# Fitting a nanobody to the strands and loop of a DUF2147 protein

This site on the DUF2147 domain-containing protein from Haliscomenobacter mixes greasy side chains with amides, charges and exposed backbone. A binder has to cover the hydrophobic parts without stripping water from polar groups that it cannot partner. All structures and outcomes here come from prediction, not experiment.

Target: MKNLLLFAFLLLTSWLAAQNNELSGKWVGVLTQQEGGFRQKYYCELVIQQKGNKITGTTYVSVEKVHAEMAFTGEVNGSVITFKENRIIQYSKLDDMAWCLKWGNLSLRKKGTTWFLEGMWDGQSIYGPCIPGKVFLQKEVPRA

Starting nanobody: EVQLVESGGGLVQAGGSLRLSCVASGIIFDSVLYAWYRQPPGNERDWVATIILDLTAYADSVKGRFTVSRDNAKNTLYLQMNSLEPEDTATYYCWDFSRDIWGQGTLVTVSS

Computed backbone of the complex, before any changes:
């Protein structure tokens, strides 16, 4: 069950940041998958390049010894971004799995000095619709 | 505006064959994934087949009878349907995953 009141508050506090190209950069965290998926939790990186209300970039998702890197495009509307993977860059896989081409809606929020992207993903594999899940990312701070 | 146009549906007796076509118009035929879905009368859309580059996969109910393919020179996705059964009666839709665009559908009716 989602807490709509919590999301509404977080969306209001992050509107101005989305309009100032704050999305560009590297975001790191986890991607989850509901019960019945190949695994429940994956390491996830999202590299975003923002140009106005448009975003492009790459996702990198890994679990155990396998990974997938995809290209995506998307849009920014207020504090919500939408994304859709539309190209496979590279991957490795185990014999009995298939990677999902993903889409999703992520909400931008700020807590202290740290930016987060959180939301849901859905997808399509070669074998049909994927079991969906959630995305939880934190913006990586560059180191000098 | 971009469009996908399905054709090739119709009435066919059980055991027969049809080839459906899905032609991309006004867009580049470059989606990472194309799929066929079908909607039986009074039911939800069901996945039928997927093609990613040269890789294909099929729903269990059509495996061995249906073949998805693509011809990039003609901007066309195909579904070859053999050994048709009355349960295959549905409106068939093609899907451009990358653009999230569906065709308007082509009706296939399989009589017993």
């Amino acid at each position: 069950m989602k807490n709509l009141l919590l999301f509404a508050f977080l969306l209001l506090t992050s509107w101005l940041a989305a309009q100032n190209n704050e999305l560009s950069g590297k975001w790191v965290g986890v991607l989850t998958q509901q019960e019945g998926g190949f695994r429940q939790k994956y390491y996830c990186e999202l590299v975003i390049q923002q140009k106005g209300n448009k975003i492009t970039g790459t996702t990198y998702v890994s679990v155990e010894k396998v990974h997938a890197e995809m290209a995506f495009t998307g849009e920014v509307n207020g504090s919500v971004i939408t994304f859709k993977e539309n190209r496979i860059i590279q991957y490795s896989k185990l014999d009995d799995m298939a990677w999902c081409l993903k889409w999703g809606n992520l909400s931008l929020r700020k807590k202290g000095t740290t930016w987060f992207l959180e939301g849901m993903w859905d997808g399509q594999s070669i074998y049909g619709p994927c079991i969906p899940g959630k995305v939880f990312l934190q913006k990586e701070v560059p180191r000098a | 505006e971009v469009q996908l146009v399905e054709s090739g549906g119709g009435l066919v007796q059980a055991g027969g064959s049809l080839r459906l076509s899905c032609v991309a118009s006004g867009i580049i035929f470059d989606s990472v994934l194309y799929a066929w879905y079908r909607q039986p009368p009074g039911n939800e859309r069901d996945w039928v087949a997927t093609i990613i580059l040269d890789l294909t996969a099929y729903a269990d109910s059509v495996k061995g009878r249906f073949t998805v393919s693509r011809d990039n020179a003609k901007n066309t996705l195909y579904l070859q349907m053999n050994s048709l059964e009355p349960e295959d009666t549905a409106t068939y839709y093609c899907w451009d995953f990358s653009r999230d665009i569906w065709g308007q559908g082509t009706l296939v009716t399989v009589s017993s």

Numbering runs sequentially along each chain and follows no antibody scheme. Each trial mutates the baseline, meaning the best design so far.

## Trial 1: V32S

Binder Val32, in CDR1, lies against target Asn86, Arg87, Ile88 and Leu101. With serine there, the design ranks worse than the baseline.

The variant cannot be placed reliably, so its contacts are unknown. A small polar side chain probably covers Ile88 and Leu101 poorly, and valine stays.

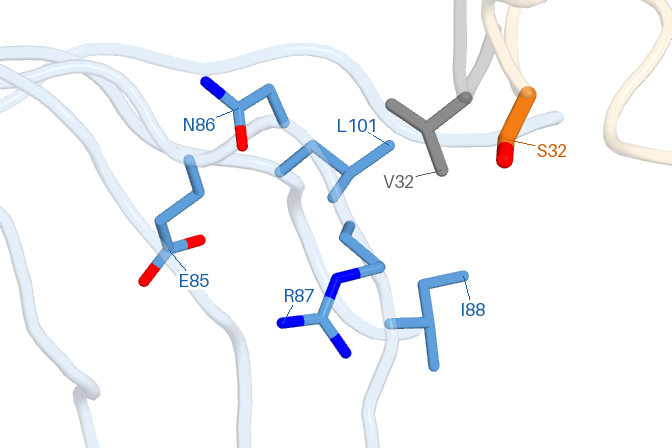
V32S laid onto the baseline pose near target Asn86, Ile88 and Leu101, with the old side chain gray, the new one orange and target residues blue. Here and below, any dashes link polar atoms that lie close in one sampled model; the discussion ignores those that don't recur across predictions.

## Trial 2: T50V

In CDR2, binder Thr50 touches target Ile126 and hydrogen bonds to its backbone. Valine scores far below the baseline and is dropped.

No dependable pose emerges. Valine is nearly the same shape as threonine but has a methyl in place of the hydroxyl, which points to the hydrogen bond as the important loss.

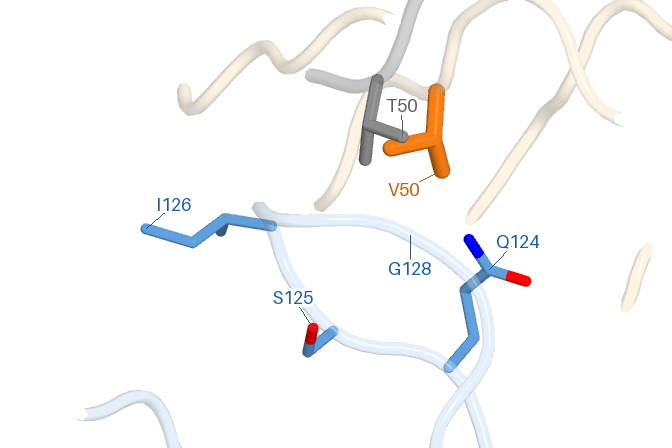
T50V beside target Gln124, Ser125, Ile126 and Gly128.

## Trial 3: V32L

Leucine replaces binder Val32 at its contact with target Asn86, Arg87, Ile88 and Leu101. The design comes out behind in the prediction, so valine remains.

The pose is uncertain. Since serine also loses, the position seems to need both hydrophobicity and a compact shape.

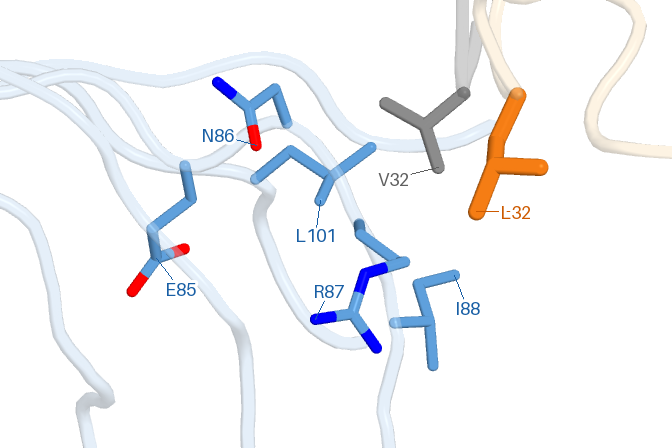
V32L laid onto the baseline pose near target Asn86, Arg87, Ile88 and Leu101.

## Trial 4: W95N

Binder Trp95, in CDR3, rests against target Gln124. The asparagine variant ranks far worse and is set aside.

There is no trustworthy complex to inspect. The indole plausibly gives the glutamine a broad surface to lie on, and may also support neighbouring binder side chains.

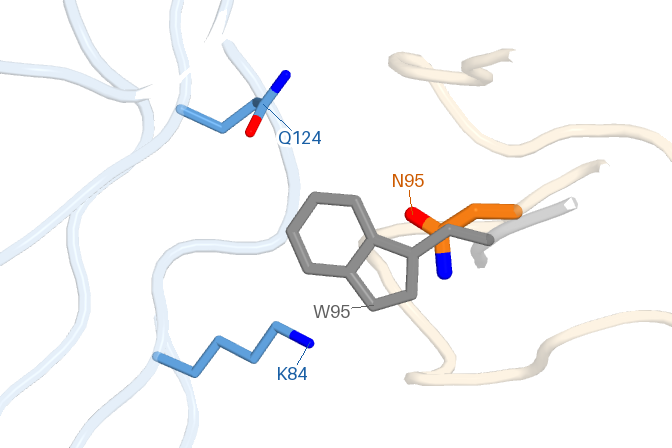
W95N with target Lys84 and Gln124.

## Trial 5: F97Y

Binder Phe97, in CDR3, makes a backbone hydrogen bond to target Lys84 and contacts Lys84, Leu101 and Gln124. Tyrosine scores far above the baseline and is carried forward.

Tyr97 keeps those interactions, reaches target Trp103 and hydrogen bonds to the backbone of Glu85 and Lys102. Next door, binder Ser98 gains a hydrogen bond to target Asn86. The likely benefit is that the hydroxyl satisfies backbone polar groups while the ring keeps its packing.

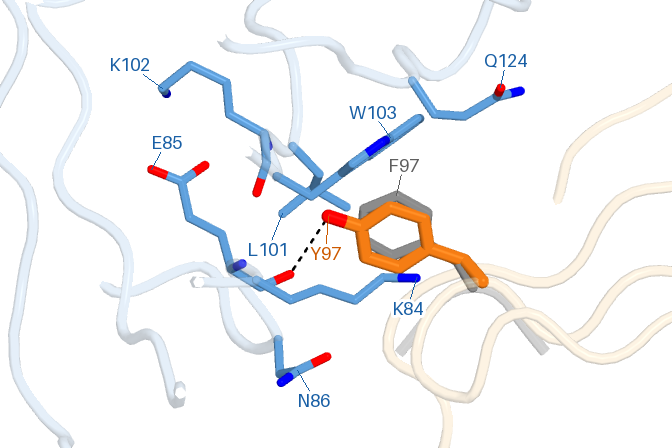
F97Y among target Lys84, Glu85, Leu101, Lys102, Trp103 and Gln124.

## Trial 6: I52E

Binder Ile52, in CDR2, leans on target Ile126. Glutamate ranks better and joins F97Y in the baseline.

Glu52 touches target Ile88 as well as Ile126, while the bond from binder Ser98 to target Asn86 disappears. No salt bridge appears. Perhaps the longer side chain spans the isoleucines with its methylenes and leaves its carboxylate in water.

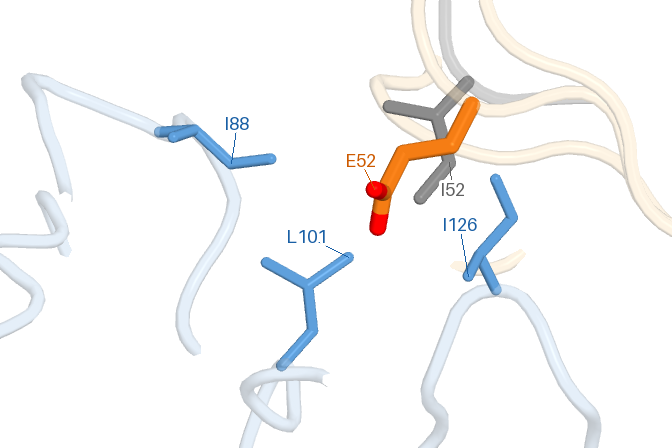
I52E with target Ile88, Leu101 and Ile126.

## Trial 7: S98D

Binder Ser98, in CDR3, now only grazes target Lys84 and Asn86. Aspartate comes out far behind, and serine is retained.

Asp98 is just as loosely engaged and forms no salt bridge with the lysine. Meanwhile, binder Val32 loses contact with target Asn86, Ile88 and Leu101. This suggests that the mutation shifts how the nanobody sits, at a cost to CDR1.

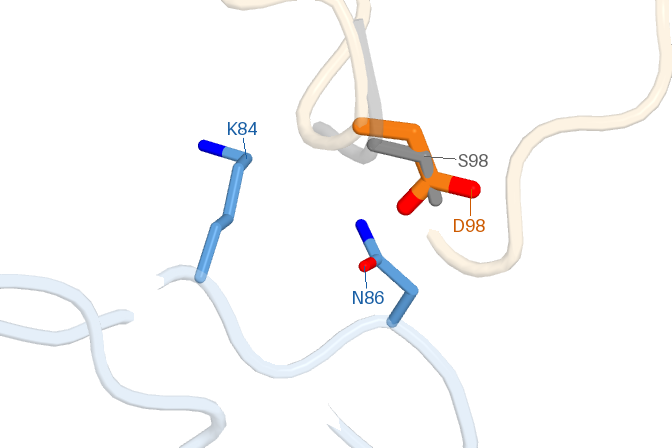
S98D near target Lys84 and Asn86.

## Trial 8: L33F

In CDR1, binder Leu33 meets target Leu101 and Gln124. Phenylalanine ranks far worse and is not kept.

The ring adds contacts with target Ser125 and Ile126, and binder Tyr97 gains a hydrogen bond to the backbone of target Leu101. However, binder Val32 loses target Ile88, and binder Glu52 loses both Ile88 and Ile126. The extra bulk probably props its neighbours off the surface, so local gains can mislead.

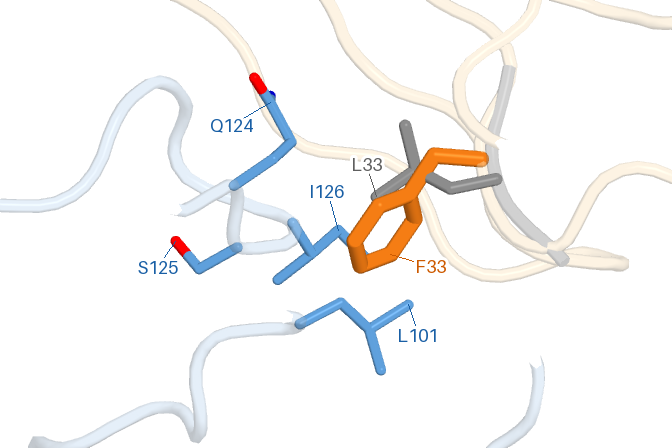
L33F with target Leu101, Gln124, Ser125 and Ile126.

## Trial 9: W95D

Aspartate takes the place of binder Trp95, which lies against target Gln124. The variant scores far below the baseline, so tryptophan stays.

The prediction does not settle on a pose. Neutral asparagine also loses heavily, making removal of the large ring a likelier shared cause than charge.

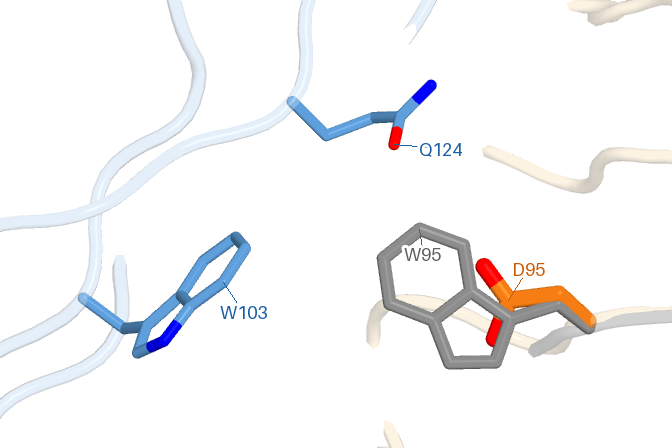
W95D laid onto the baseline pose near target Trp103 and Gln124.

## Trial 10: Y97W

In the current baseline, binder Tyr97 contacts target Lys84, Glu85, Leu101, Trp103 and Gln124, with hydrogen bonds to Lys84 and the Glu85 backbone. Tryptophan comes out far behind and is discarded.

Its placement is unresolved. An indole is wider than a phenol and carries its hydrogen bond donor elsewhere, so it probably cannot reproduce tyrosine's fit.

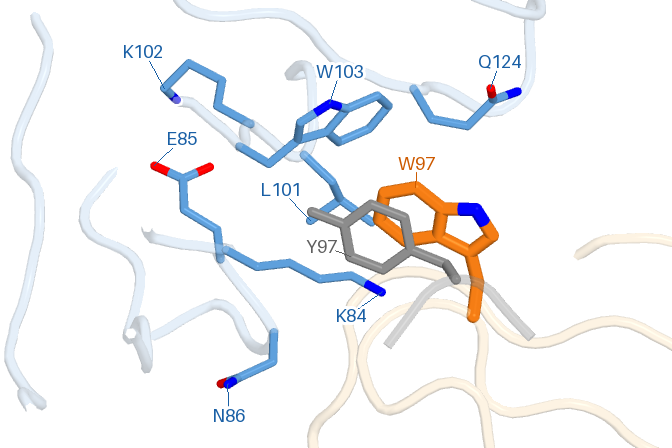
Y97W among target Lys84, Glu85, Leu101, Trp103 and Gln124.

## Trial 11: L55I

Binder Leu55, in CDR2, sits against target Ile126. Its isomer isoleucine ranks far worse, leaving the baseline unchanged.

Ile55 still reaches Ile126, but binder Glu52 no longer does. Moving the branch closer to the backbone may disturb the CDR2 turn and the packing around it.

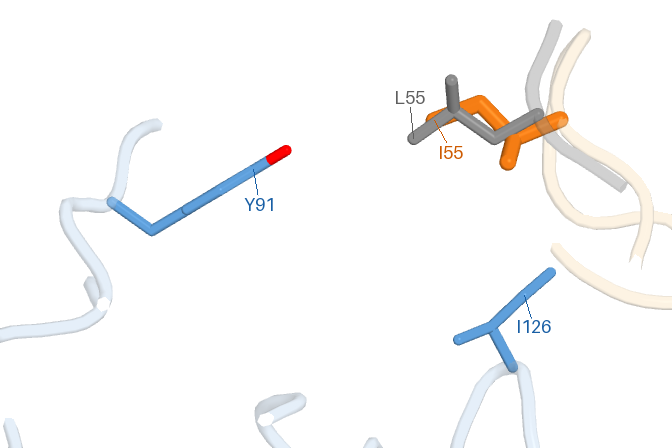
L55I near target Tyr91 and Ile126.

## Trial 12: L55Y

Here tyrosine replaces binder Leu55 at the contact with target Ile126. The design scores far below the baseline, and leucine is kept.

Tyr55 also touches Ile126, so the contacts do not explain the drop. Taken with the isoleucine result, it suggests a preference for leucine's particular shape.

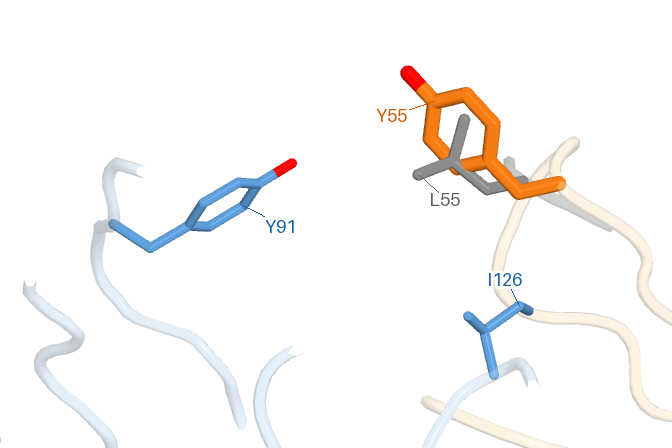
L55Y near target Tyr91 and Ile126.

## Trial 13: T50G

Glycine removes the side chain of binder Thr50, which contacts target Ile126 and bonds to its backbone. This variant comes out far behind and is dropped.

Gly50 only brushes Ile126, and the hydrogen bond is gone. Valine offers bulk without a hydroxyl and glycine offers neither, so both results fit a need for that bond.

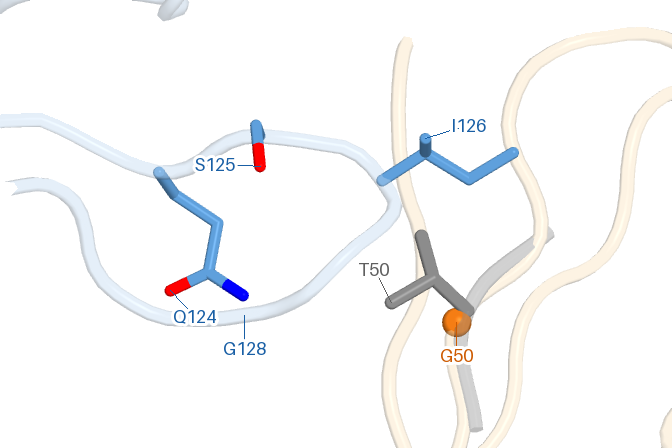
T50G beside target Gln124, Ser125, Ile126 and Gly128.

## Trial 14: Y97S

Binder Tyr97, nestled among target Lys84, Leu101, Trp103 and Gln124 and bonded to the Glu85 backbone, becomes serine. The result ranks far worse, so tyrosine stays.

No reliable complex is predicted. Serine has a hydroxyl, but presumably lacks both the reach to use it here and the surface to replace the ring.

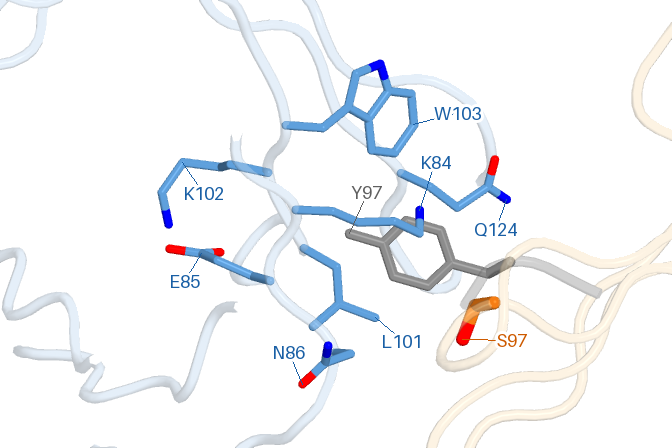
Y97S among target Lys84, Glu85, Leu101, Trp103 and Gln124.

## Trial 15: Y58E

Binder Tyr58, in CDR2, has no consistent contact with the target. Glutamate scores above the baseline and is adopted.

Glu58 does not engage the target steadily either, so contacts cannot account for the gain. An effect on surface charge or local conformation is possible.

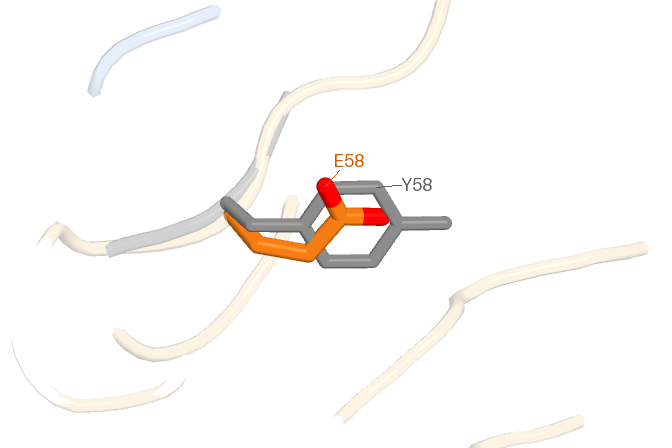
Y58E, with no target residue close enough to be drawn.

## The resulting design

The best design is F97Y+I52E+Y58E. It ranks far better than the starting nanobody, and its interface is predicted with confidence.

Final nanobody: EVQLVESGGGLVQAGGSLRLSCVASGIIFDSVLYAWYRQPPGNERDWVATIELDLTAEADSVKGRFTVSRDNAKNTLYLQMNSLEPEDTATYYCWDYSRDIWGQGTLVTVSS

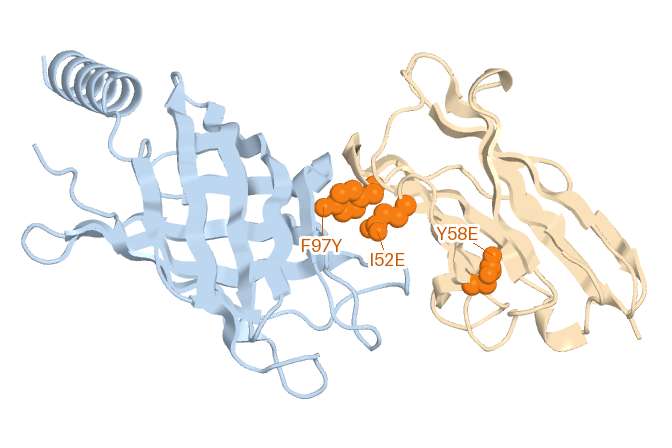
The whole complex, with the target pale blue, the binder pale orange and the side chains of F97Y+I52E+Y58E as orange spheres.

## What this target wants

The predictions favor side chains that combine packing with a hydrogen bond to target backbone. Binder position 97 prefers tyrosine, which lies against target Leu101 and Trp103 and bonds to Glu85. Position 50 prefers threonine, bonded to target Ile126.

Around these, the preferred binder has compact valine at 32, leucine at 33 and 55, and tryptophan at 95 against target Gln124. Glutamate is favored at 52, beside target Ile88 and Ile126, and at 58, outside the direct contacts. Binder Tyr37, Trp47 and Ala57 also meet the target stretch from Gln124 to Pro129, but their preferences are untested.

The predictions argue against losing the hydroxyl at 50, replacing the rings at 95 or 97 with small polar groups, enlarging 33 or 97, reshaping 32 or 55, and placing aspartate at 98, even with a target lysine nearby.